Redesigning a minibinder for a Sphingobium helix-turn-helix protein

The target is an HTH cro/C1-type domain-containing protein from Sphingobium.

Target sequence: MTMLNNRDEGLSLTQTIANQTASGCKKMGLSLAQLALASAIDVERLHSIMDGKAKEITLREIAGLALGLGISPSVLLGDS

Starting binder: MRRKRSSSSRLKKILAAIVAIIVGIEIARAALGGGAAAALIKKLKKMYEEAKKELEEYKKENGDEISELAMRYIEDAEEIIQ

Predicted complex (target, then binder):
């Protein structure tokens, strides 16, 4: 069964954050543990975020990721 | 008349602005002292109120599922900014 995700504004945002976080880690050479420290987000939560499975990603988490990755919130959210 | 707006892009723009404001407030609290921090935070709170109005408008235009997401983000922002 293939599902079309036409109602994916929240899910699209979740996937965008996952993609940008993974890309940022690769670019900066950060381990998950290093990002956890830089973002003030637990490693387990970061794992969920990067897998695109995190539910209810908070603005505090988004701000922490932006700071930890050294990218703008616009880049993190896919709104360059 | 071709008023095509991507609601996903508008949501992302509003949220990016709110996150940038939150980052600014956190930096001001951590790195600045006294009157400089207070003045900057006051300005950032004003910018937040404008962004919140934009998010409320987005909520009205886009239905229940998006409204729930927007309300959760507003609640998060209020706690951080308070």
């Amino acid at each position: 069964m293939t599902m079309l995700n036409n109602r994916d504004e929240g899910l699209s945002l979740t996937q965008t954050i996952a993609n940008q976080t993974a890309s940022g880690c690769k670019k900066m050479g950060l381990s998950l543990a290093q990002l956890a420290l830089a973002s003030a987000i637990d490693v387990e939560r970061l794992h969920s975020i990067m897998d695109g499975k995190a539910k209810e990603i908070t603005l505090r988490e988004i701000a922490g990721l932006a700071l930890g990755l050294g990218i703008s919130p616009s880049v993190l959210l896919g709104d360059s | 008349m071709r008023r095509k707006r991507s609601s996903s892009s508008r949501l992302k723009k509003i949220l990016a602005a709110i996150v940038a404001i939150i980052v600014g407030i956190e930096i001001a609290r951590a790195a600045l002292g006294g009157g400089a921090a207070a003045a900057l935070i006051k300005k950032l709170k004003k910018m937040y109120e404008e962004a919140k109005k934009e998010l409320e408008e987005y909520k009205k235009e886009n239905g229940d599922e998006i409204s729930e997401l927007a309300m959760r983000y507003i609640e998060d922002a209020e706690e951080i900014i308070q």

All structures and effects described here come from a prediction model, and real binding may differ.

What happens with leucine in place of Val23? This valine, in the binder's first helix, rests against the target's Ala63 and Leu67.

Result: The replacement is expected to help, and the variant becomes the running best. Leucine keeps the target's Ala63 and trades Leu67 for Pro73, which may be a better fit on this nonpolar surface.

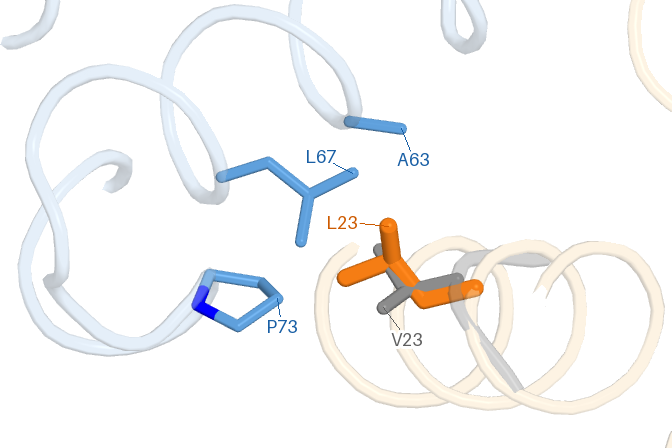
Leucine in place of Val23 near the target's Ala63, Leu67 and Pro73, with the old side chain gray, the new one orange and target residues blue. Here and below, any dashes link polar atoms that lie close in one sampled model; some don't hold up in repeat predictions, and the text doesn't count them.

What about threonine in place of Lys12? Also in the first helix, the lysine hydrogen-bonds to the target's Ser12 and lies against Leu13.

Result: This is expected to hurt badly, so Lys12 stays. The model can no longer place the binder with confidence. Short, branched threonine probably cannot cover the surface that lysine's long carbon chain reaches.

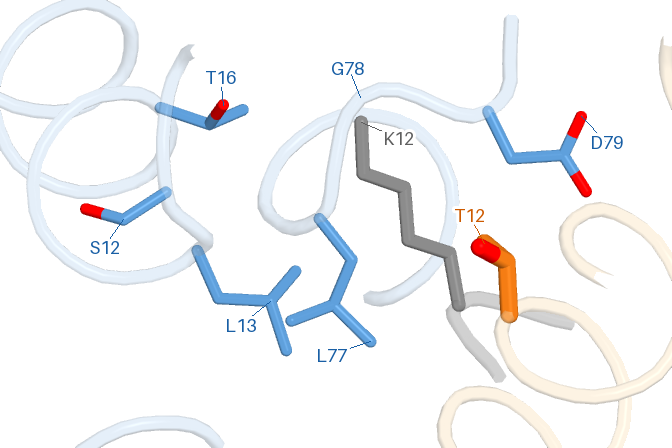
Threonine in place of Lys12, with the target's Ser12, Leu13 and Asp79.

How does glutamate do in place of Asp76? From the binder's third helix, the aspartate touches the target's Thr58 and Leu59 and hydrogen-bonds to the Leu59 backbone.

Result: Glutamate is expected to help and joins the running best. It keeps those contacts and adds a hydrogen bond to the backbone of the target's Arg60. The extra carbon likely lets the acid better reach the exposed backbone NH groups where a target helix begins. Elsewhere, binder Tyr73 gains the target's Thr58, while binder Ser7 and Leu23 lose the target's Glu9 and Pro73, respectively.

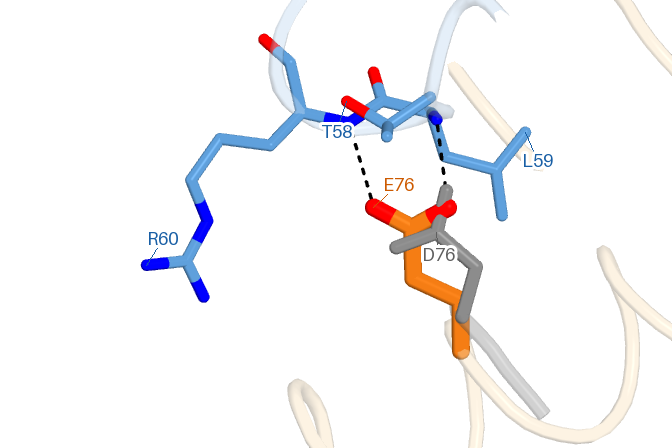
Glutamate in place of Asp76 beside the target's Thr58, Leu59 and Arg60.

What does tryptophan do in place of Tyr73? This third-helix tyrosine hydrogen-bonds to the backbone of the target's Ile57 and nestles against Ile57, Thr58 and Leu59.

Result: It is expected to hurt considerably and is dropped. Tryptophan keeps the hydrogen bond and reaches the target's Ile62 and Leu77, but no longer presses against Ile57, and binder Lys12 leaves the target's Asp79. The larger ring may fit awkwardly, although the contacts alone do not explain so large a loss.

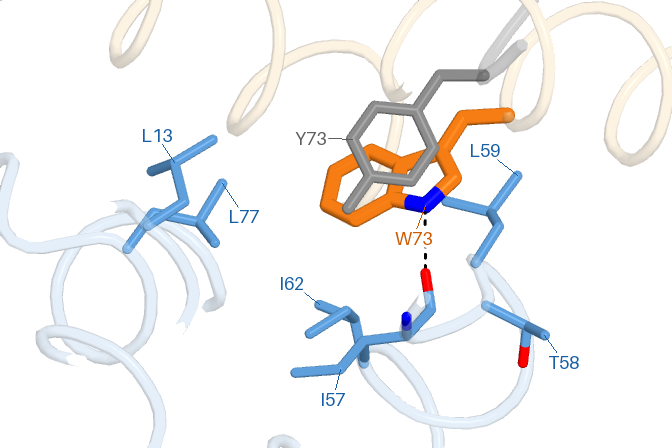
Tryptophan in place of Tyr73 among the target's Ile57, Thr58, Leu59, Ile62 and Leu77.

What if arginine goes in place of Glu26, alanine in place of Tyr73 and threonine in place of Glu76? Binder Glu26, in the first helix, forms a salt bridge with the target's Arg60, while the other two hold the target's backbone from Ile57 to Arg60.

Result: Together they are expected to hurt severely, and none is kept. No reliable binding arrangement emerges. Charge repulsion, the missing ring and the missing acid could all contribute, but their shares cannot be separated.

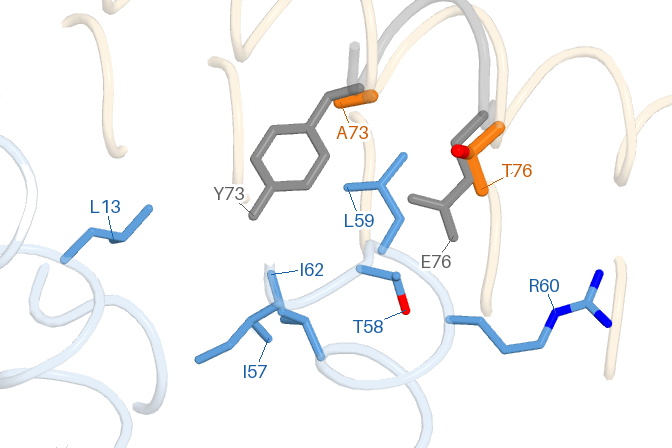
Alanine in place of Tyr73 and threonine in place of Glu76, overlaid on the earlier design's pose near the target's Ile57, Thr58, Leu59 and Arg60.

How about tryptophan in place of Leu15, phenylalanine in place of Val19 and leucine in place of Arg72? In the first helix, Leu15 grazes the target's Leu13 and Leu77, and Val19 sits against its Ile62, Ala63 and Pro73. Third-helix Arg72 forms a salt bridge with the target's Glu56.

Result: The set is expected to hurt greatly and is discarded. The binder's position becomes uncertain. The rings may crowd the interface, or the lost charge pairing may matter.

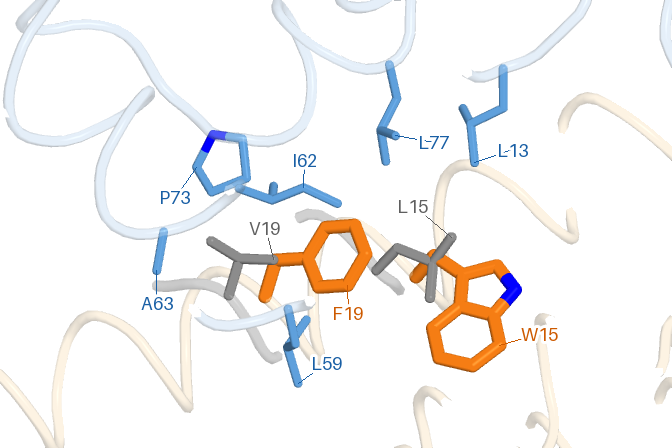
Tryptophan in place of Leu15 and phenylalanine in place of Val19, with the target's Leu13, Ile62, Ala63, Pro73 and Leu77.

What follows from asparagine in place of Ala16? This first-helix alanine lies against the target's Pro73 and Ser74.

Result: The running best stands, since asparagine is expected to hurt a great deal. The model finds no convincing placement. The binder's helix probably approaches too closely here to accommodate a larger, polar group.

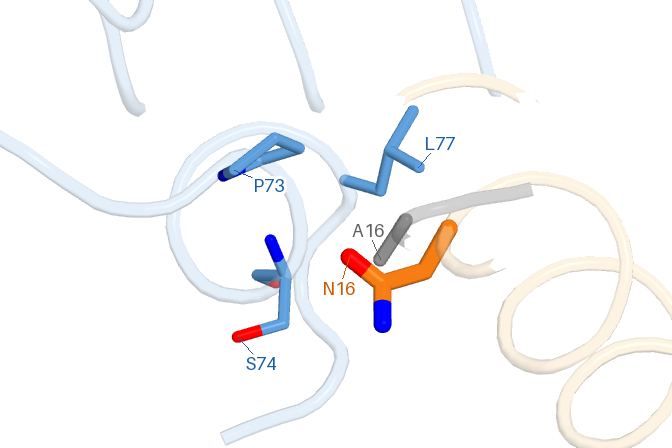
Asparagine in place of Ala16 near the target's Pro73, Ser74 and Leu77.

And threonine in place of Ser9, arginine in place of Lys12 and tyrosine in place of Ala16? Along the first helix, Ser9 hydrogen-bonds to the target's Asp79, Lys12 now leans on that same residue, and Ala16 meets the target's Pro73 and Ser74.

Result: This variant is expected to hurt heavily and is set aside. Its docking is again uncertain. Crowding at binder position 16 would agree with the asparagine outcome, though the other replacements may share the blame.

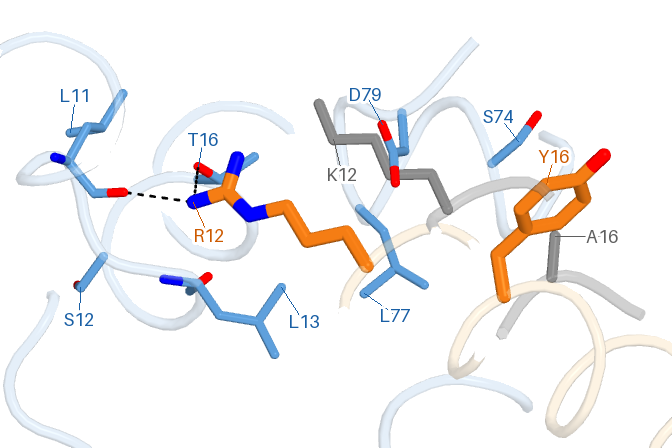
Arginine in place of Lys12 and tyrosine in place of Ala16, with the target's Leu13, Ser74, Leu77 and Asp79.

What comes of leucine in place of Glu26? The glutamate is the salt-bridge partner of the target's Arg60.

Result: Little change is expected, and Glu26 remains. Leucine only brushes the arginine, so the bridge seems to contribute little, perhaps because water competes for both charges.

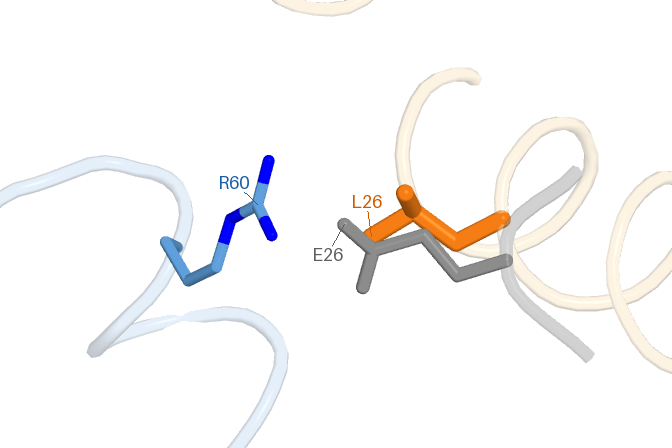
Leucine in place of Glu26 beside the target's Arg60.

What about serine in place of Glu76? The glutamate rests on the target's Thr58 and Leu59 and bonds to the backbone of Leu59 and Arg60.

Result: Serine is expected to hurt sharply, so glutamate stays. The prediction no longer settles on a trustworthy complex. Short and uncharged, serine presumably cannot engage the backbone as aspartate and, better still, glutamate do.

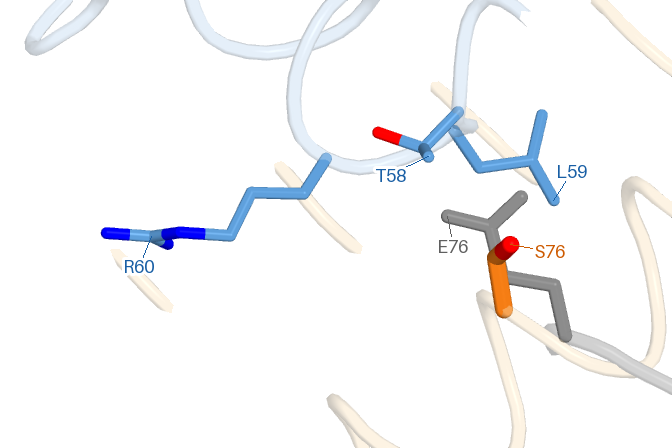
Serine in place of Glu76 near the target's Thr58, Leu59 and Arg60.

How does the binder fare with leucine in place of Lys12, methionine in place of Tyr48 and histidine in place of Asn62? Lys12 touches the target's Asp79. Tyr48, in the second helix, and Asn62, in a loop, make no consistent contact with the target.

Result: The combination is expected to help, and all three enter the running best. Leu12 touches the target's Leu77 as well as Asp79, and binder Lys13 gains a salt bridge to Asp79. Added nonpolar contact is a plausible reason, but Met48 and His62, though still off the interface, could act through the binder's fold.

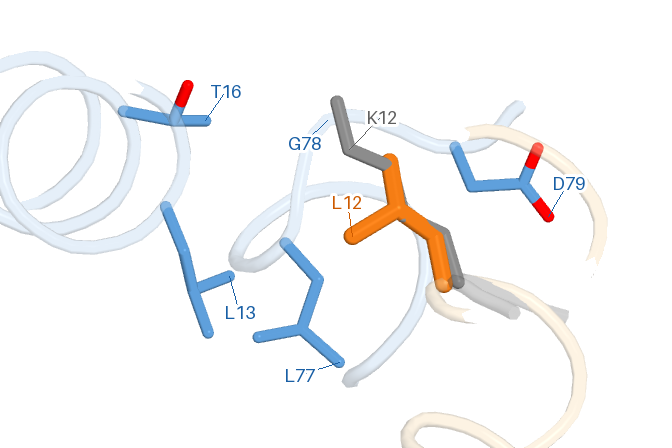
Leucine in place of Lys12, with the target's Leu13, Leu77 and Asp79.

What happens with alanine in place of Leu23? In the current model, the leucine touches the target's Ala63 and Pro73.

Result: Alanine is expected to help and is carried forward. It meets the target's Leu67, as binder Ile27 now does, and binder Ile22 gains the target's Ala63. Binder Arg72 loses its salt bridge to the target's Glu56, and Tyr73 eases off the target's Ile57. The helix may settle better around a small side chain. Since leucine itself outdid valine, size alone is not the explanation, and alanine and leucine both suit a helix better than valine does.

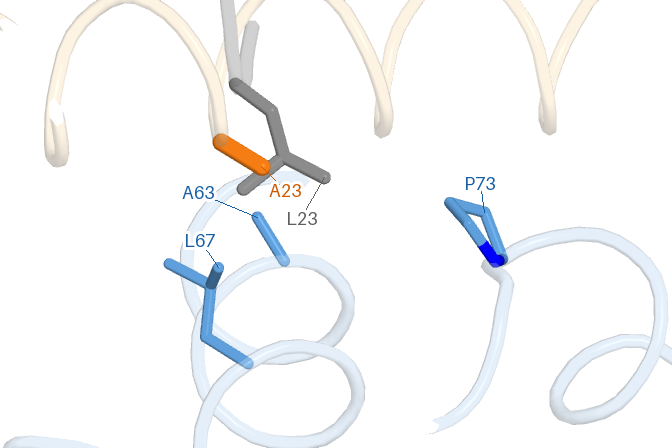
Alanine in place of Leu23 near the target's Ala63, Leu67 and Pro73.

What about phenylalanine in place of Leu12, isoleucine in place of Leu15 and aspartate in place of Ala16? Leu12 touches the target's Asp79, Leu15 skims its Leu13, Leu59 and Leu77, and Ala16 sits on its Pro73 and Ser74.

Result: These are expected to hurt substantially and are rejected. The binder shifts, bringing its Glu65, Ile66 and Leu69 onto the target's Leu13. Phe12 and Ile15 meet the target's Leu77, and Asp16 hydrogen-bonds to the target's Ser74. However, binder Val19 loses the target's Ile62, Ile22 loses Ala63, and the Lys13 salt bridge breaks. Added bulk may dislodge the first helix, though no single replacement can be blamed.

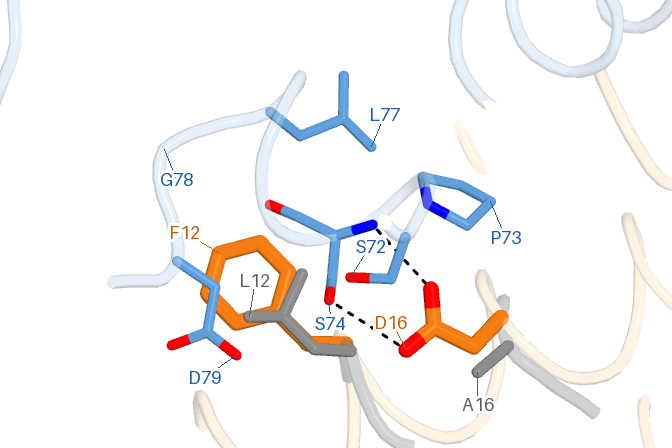
Phenylalanine in place of Leu12 and aspartate in place of Ala16, with the old binder overlaid on the new pose near the target's Pro73, Ser74, Leu77 and Asp79.

What does tryptophan do in place of Ala23? The alanine touches the target's Leu67.

Result: A large setback, as tryptophan is expected to hurt badly. Ala23 stays. The ring spreads over the target's Ala63, Ala66, Leu67 and Pro73 and hydrogen-bonds to the Ala63 backbone. Yet binder Ile27 leaves the target's Leu67 and the Lys13 salt bridge disappears, suggesting that the ring props the helix away.

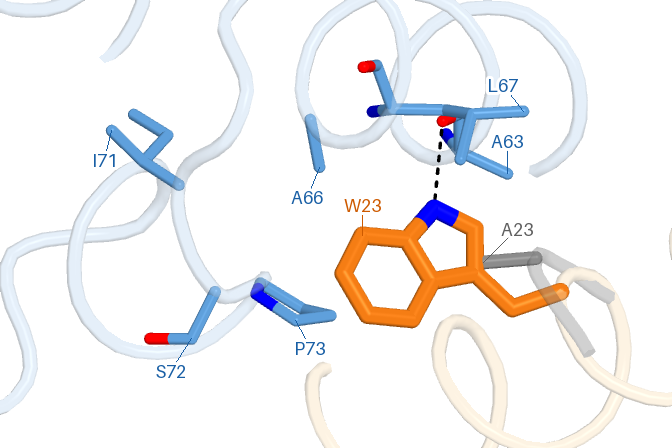
Tryptophan in place of Ala23 among the target's Ala63, Ala66, Leu67 and Pro73.

How does arginine compare in place of Lys13? This first-helix lysine forms a salt bridge with the target's Asp79.

Result: It is expected to make little difference, and lysine is retained. Arginine makes only glancing contact with the aspartate, so this bridge, too, appears dispensable.

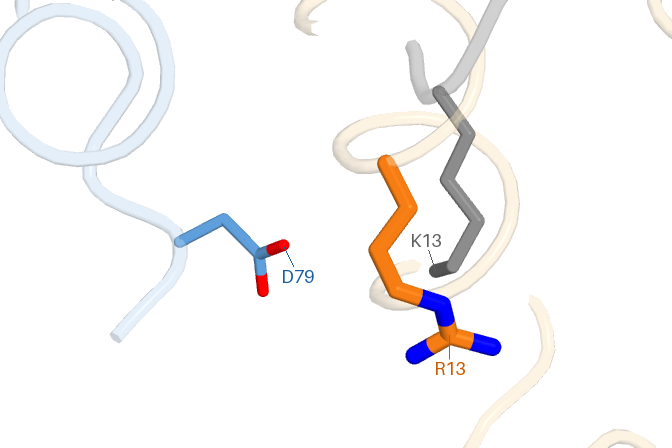
Arginine in place of Lys13 beside the target's Asp79.

What happens with tryptophan in place of Tyr73 in the present running best? The tyrosine bonds to the backbone of the target's Ile57 and lies against Thr58 and Leu59.

Result: Once again it is expected to hurt considerably, and tyrosine stays. Tryptophan keeps the hydrogen bond and the target's Leu59 but swaps Thr58 for Leu13. Binder Arg72 regains its salt bridge while Lys13 loses its own. The repeated outcome suggests that this site fits tyrosine's shape better.

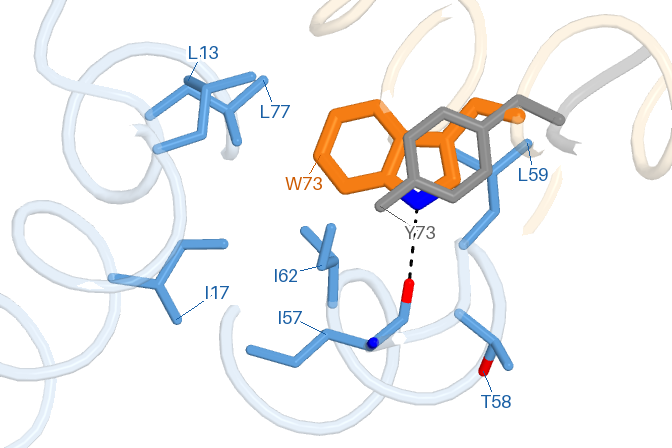
Tryptophan in place of Tyr73, with the target's Leu13, Ile57, Thr58 and Leu59.

What if phenylalanine goes in place of Leu12, valine in place of Ile18 and valine in place of Ala23? In this order, these first-helix residues touch the target's Asp79, graze its Leu59 and meet its Leu67.

Result: The trio is expected to hurt greatly and is not kept. Phe12 moves to the target's Leu13, Val18 rests on Leu59, and Val23 touches Ala63 and Leu67. Binder Ile66 gains the target's Glu9, and the Lys13 salt bridge is lost. Phe12 and Val23 have each appeared in less favored designs, but the cause is not isolated here.

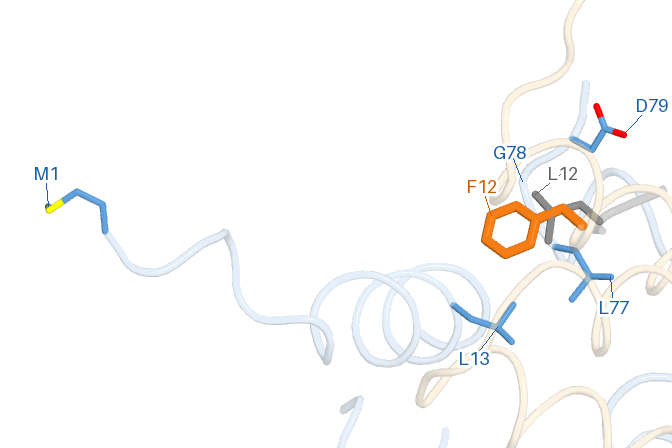
Phenylalanine in place of Leu12 near the target's Leu13, Leu77 and Asp79.

What about lysine in place of Glu49? This second-helix glutamate has no lasting contact with the target.

Result: Essentially no effect is expected, and Glu49 stays. Lysine also remains clear of the target, which probably explains why reversing the charge matters so little.

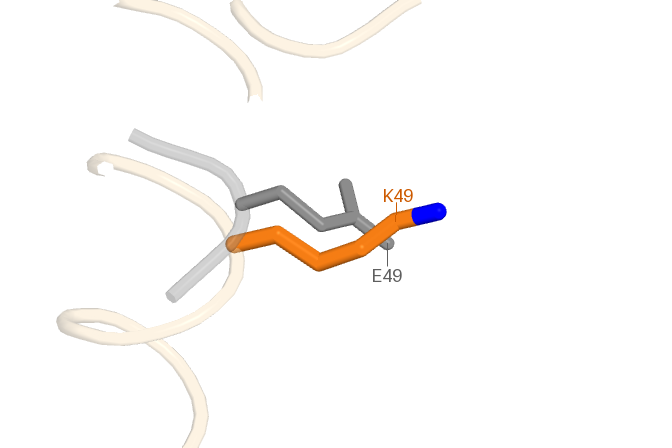
Lysine in place of Glu49, with no target residue close enough to show.

The best design overall carries Leu12, Ala23, Met48, His62 and Glu76. It is predicted to be far better than the start, with a confidently modelled interface.

Final binder: MRRKRSSSSRLLKILAAIVAIIAGIEIARAALGGGAAAALIKKLKKMMEEAKKELEEYKKEHGDEISELAMRYIEEAEEIIQ

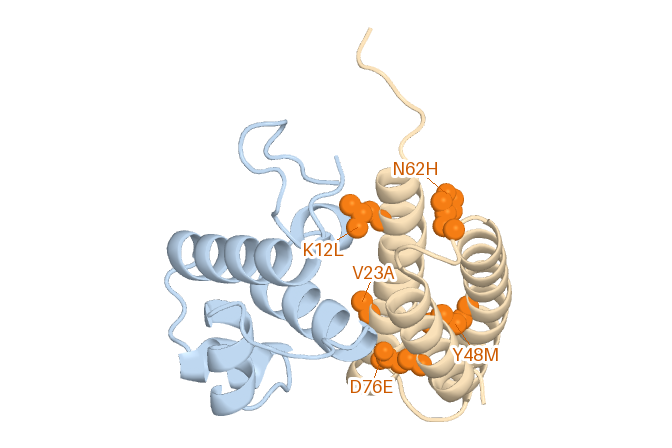
The final complex, with the target pale blue, the binder pale orange and side chains that differ from the start as orange spheres.

For this target, the predictions favor a close-fitting, mostly nonpolar face on the binder's first helix. Small alanines suit position 16, against the target's Pro73 and Ser74, and position 23, against its Leu67. Binder Val19, Ile22 and Ile27 cover the patch formed by the target's Leu59, Ile62, Ala63, Leu67 and Pro73. Leucine appears to suit binder position 12, though it arrived with other replacements.

On the third helix, the predictions favor tyrosine at 73, bonded to the target's Ile57 backbone, and glutamate at 76, reaching the backbone of the target's Leu59 and Arg60. The salt bridges from binder Lys13 and Glu26 seem to matter much less. They disfavor threonine at binder position 12, enlarging Ala16, tryptophan at 23 or 73, and a short, uncharged side chain at 76. Extra contacts from a bigger residue are no guarantee of better predicted binding.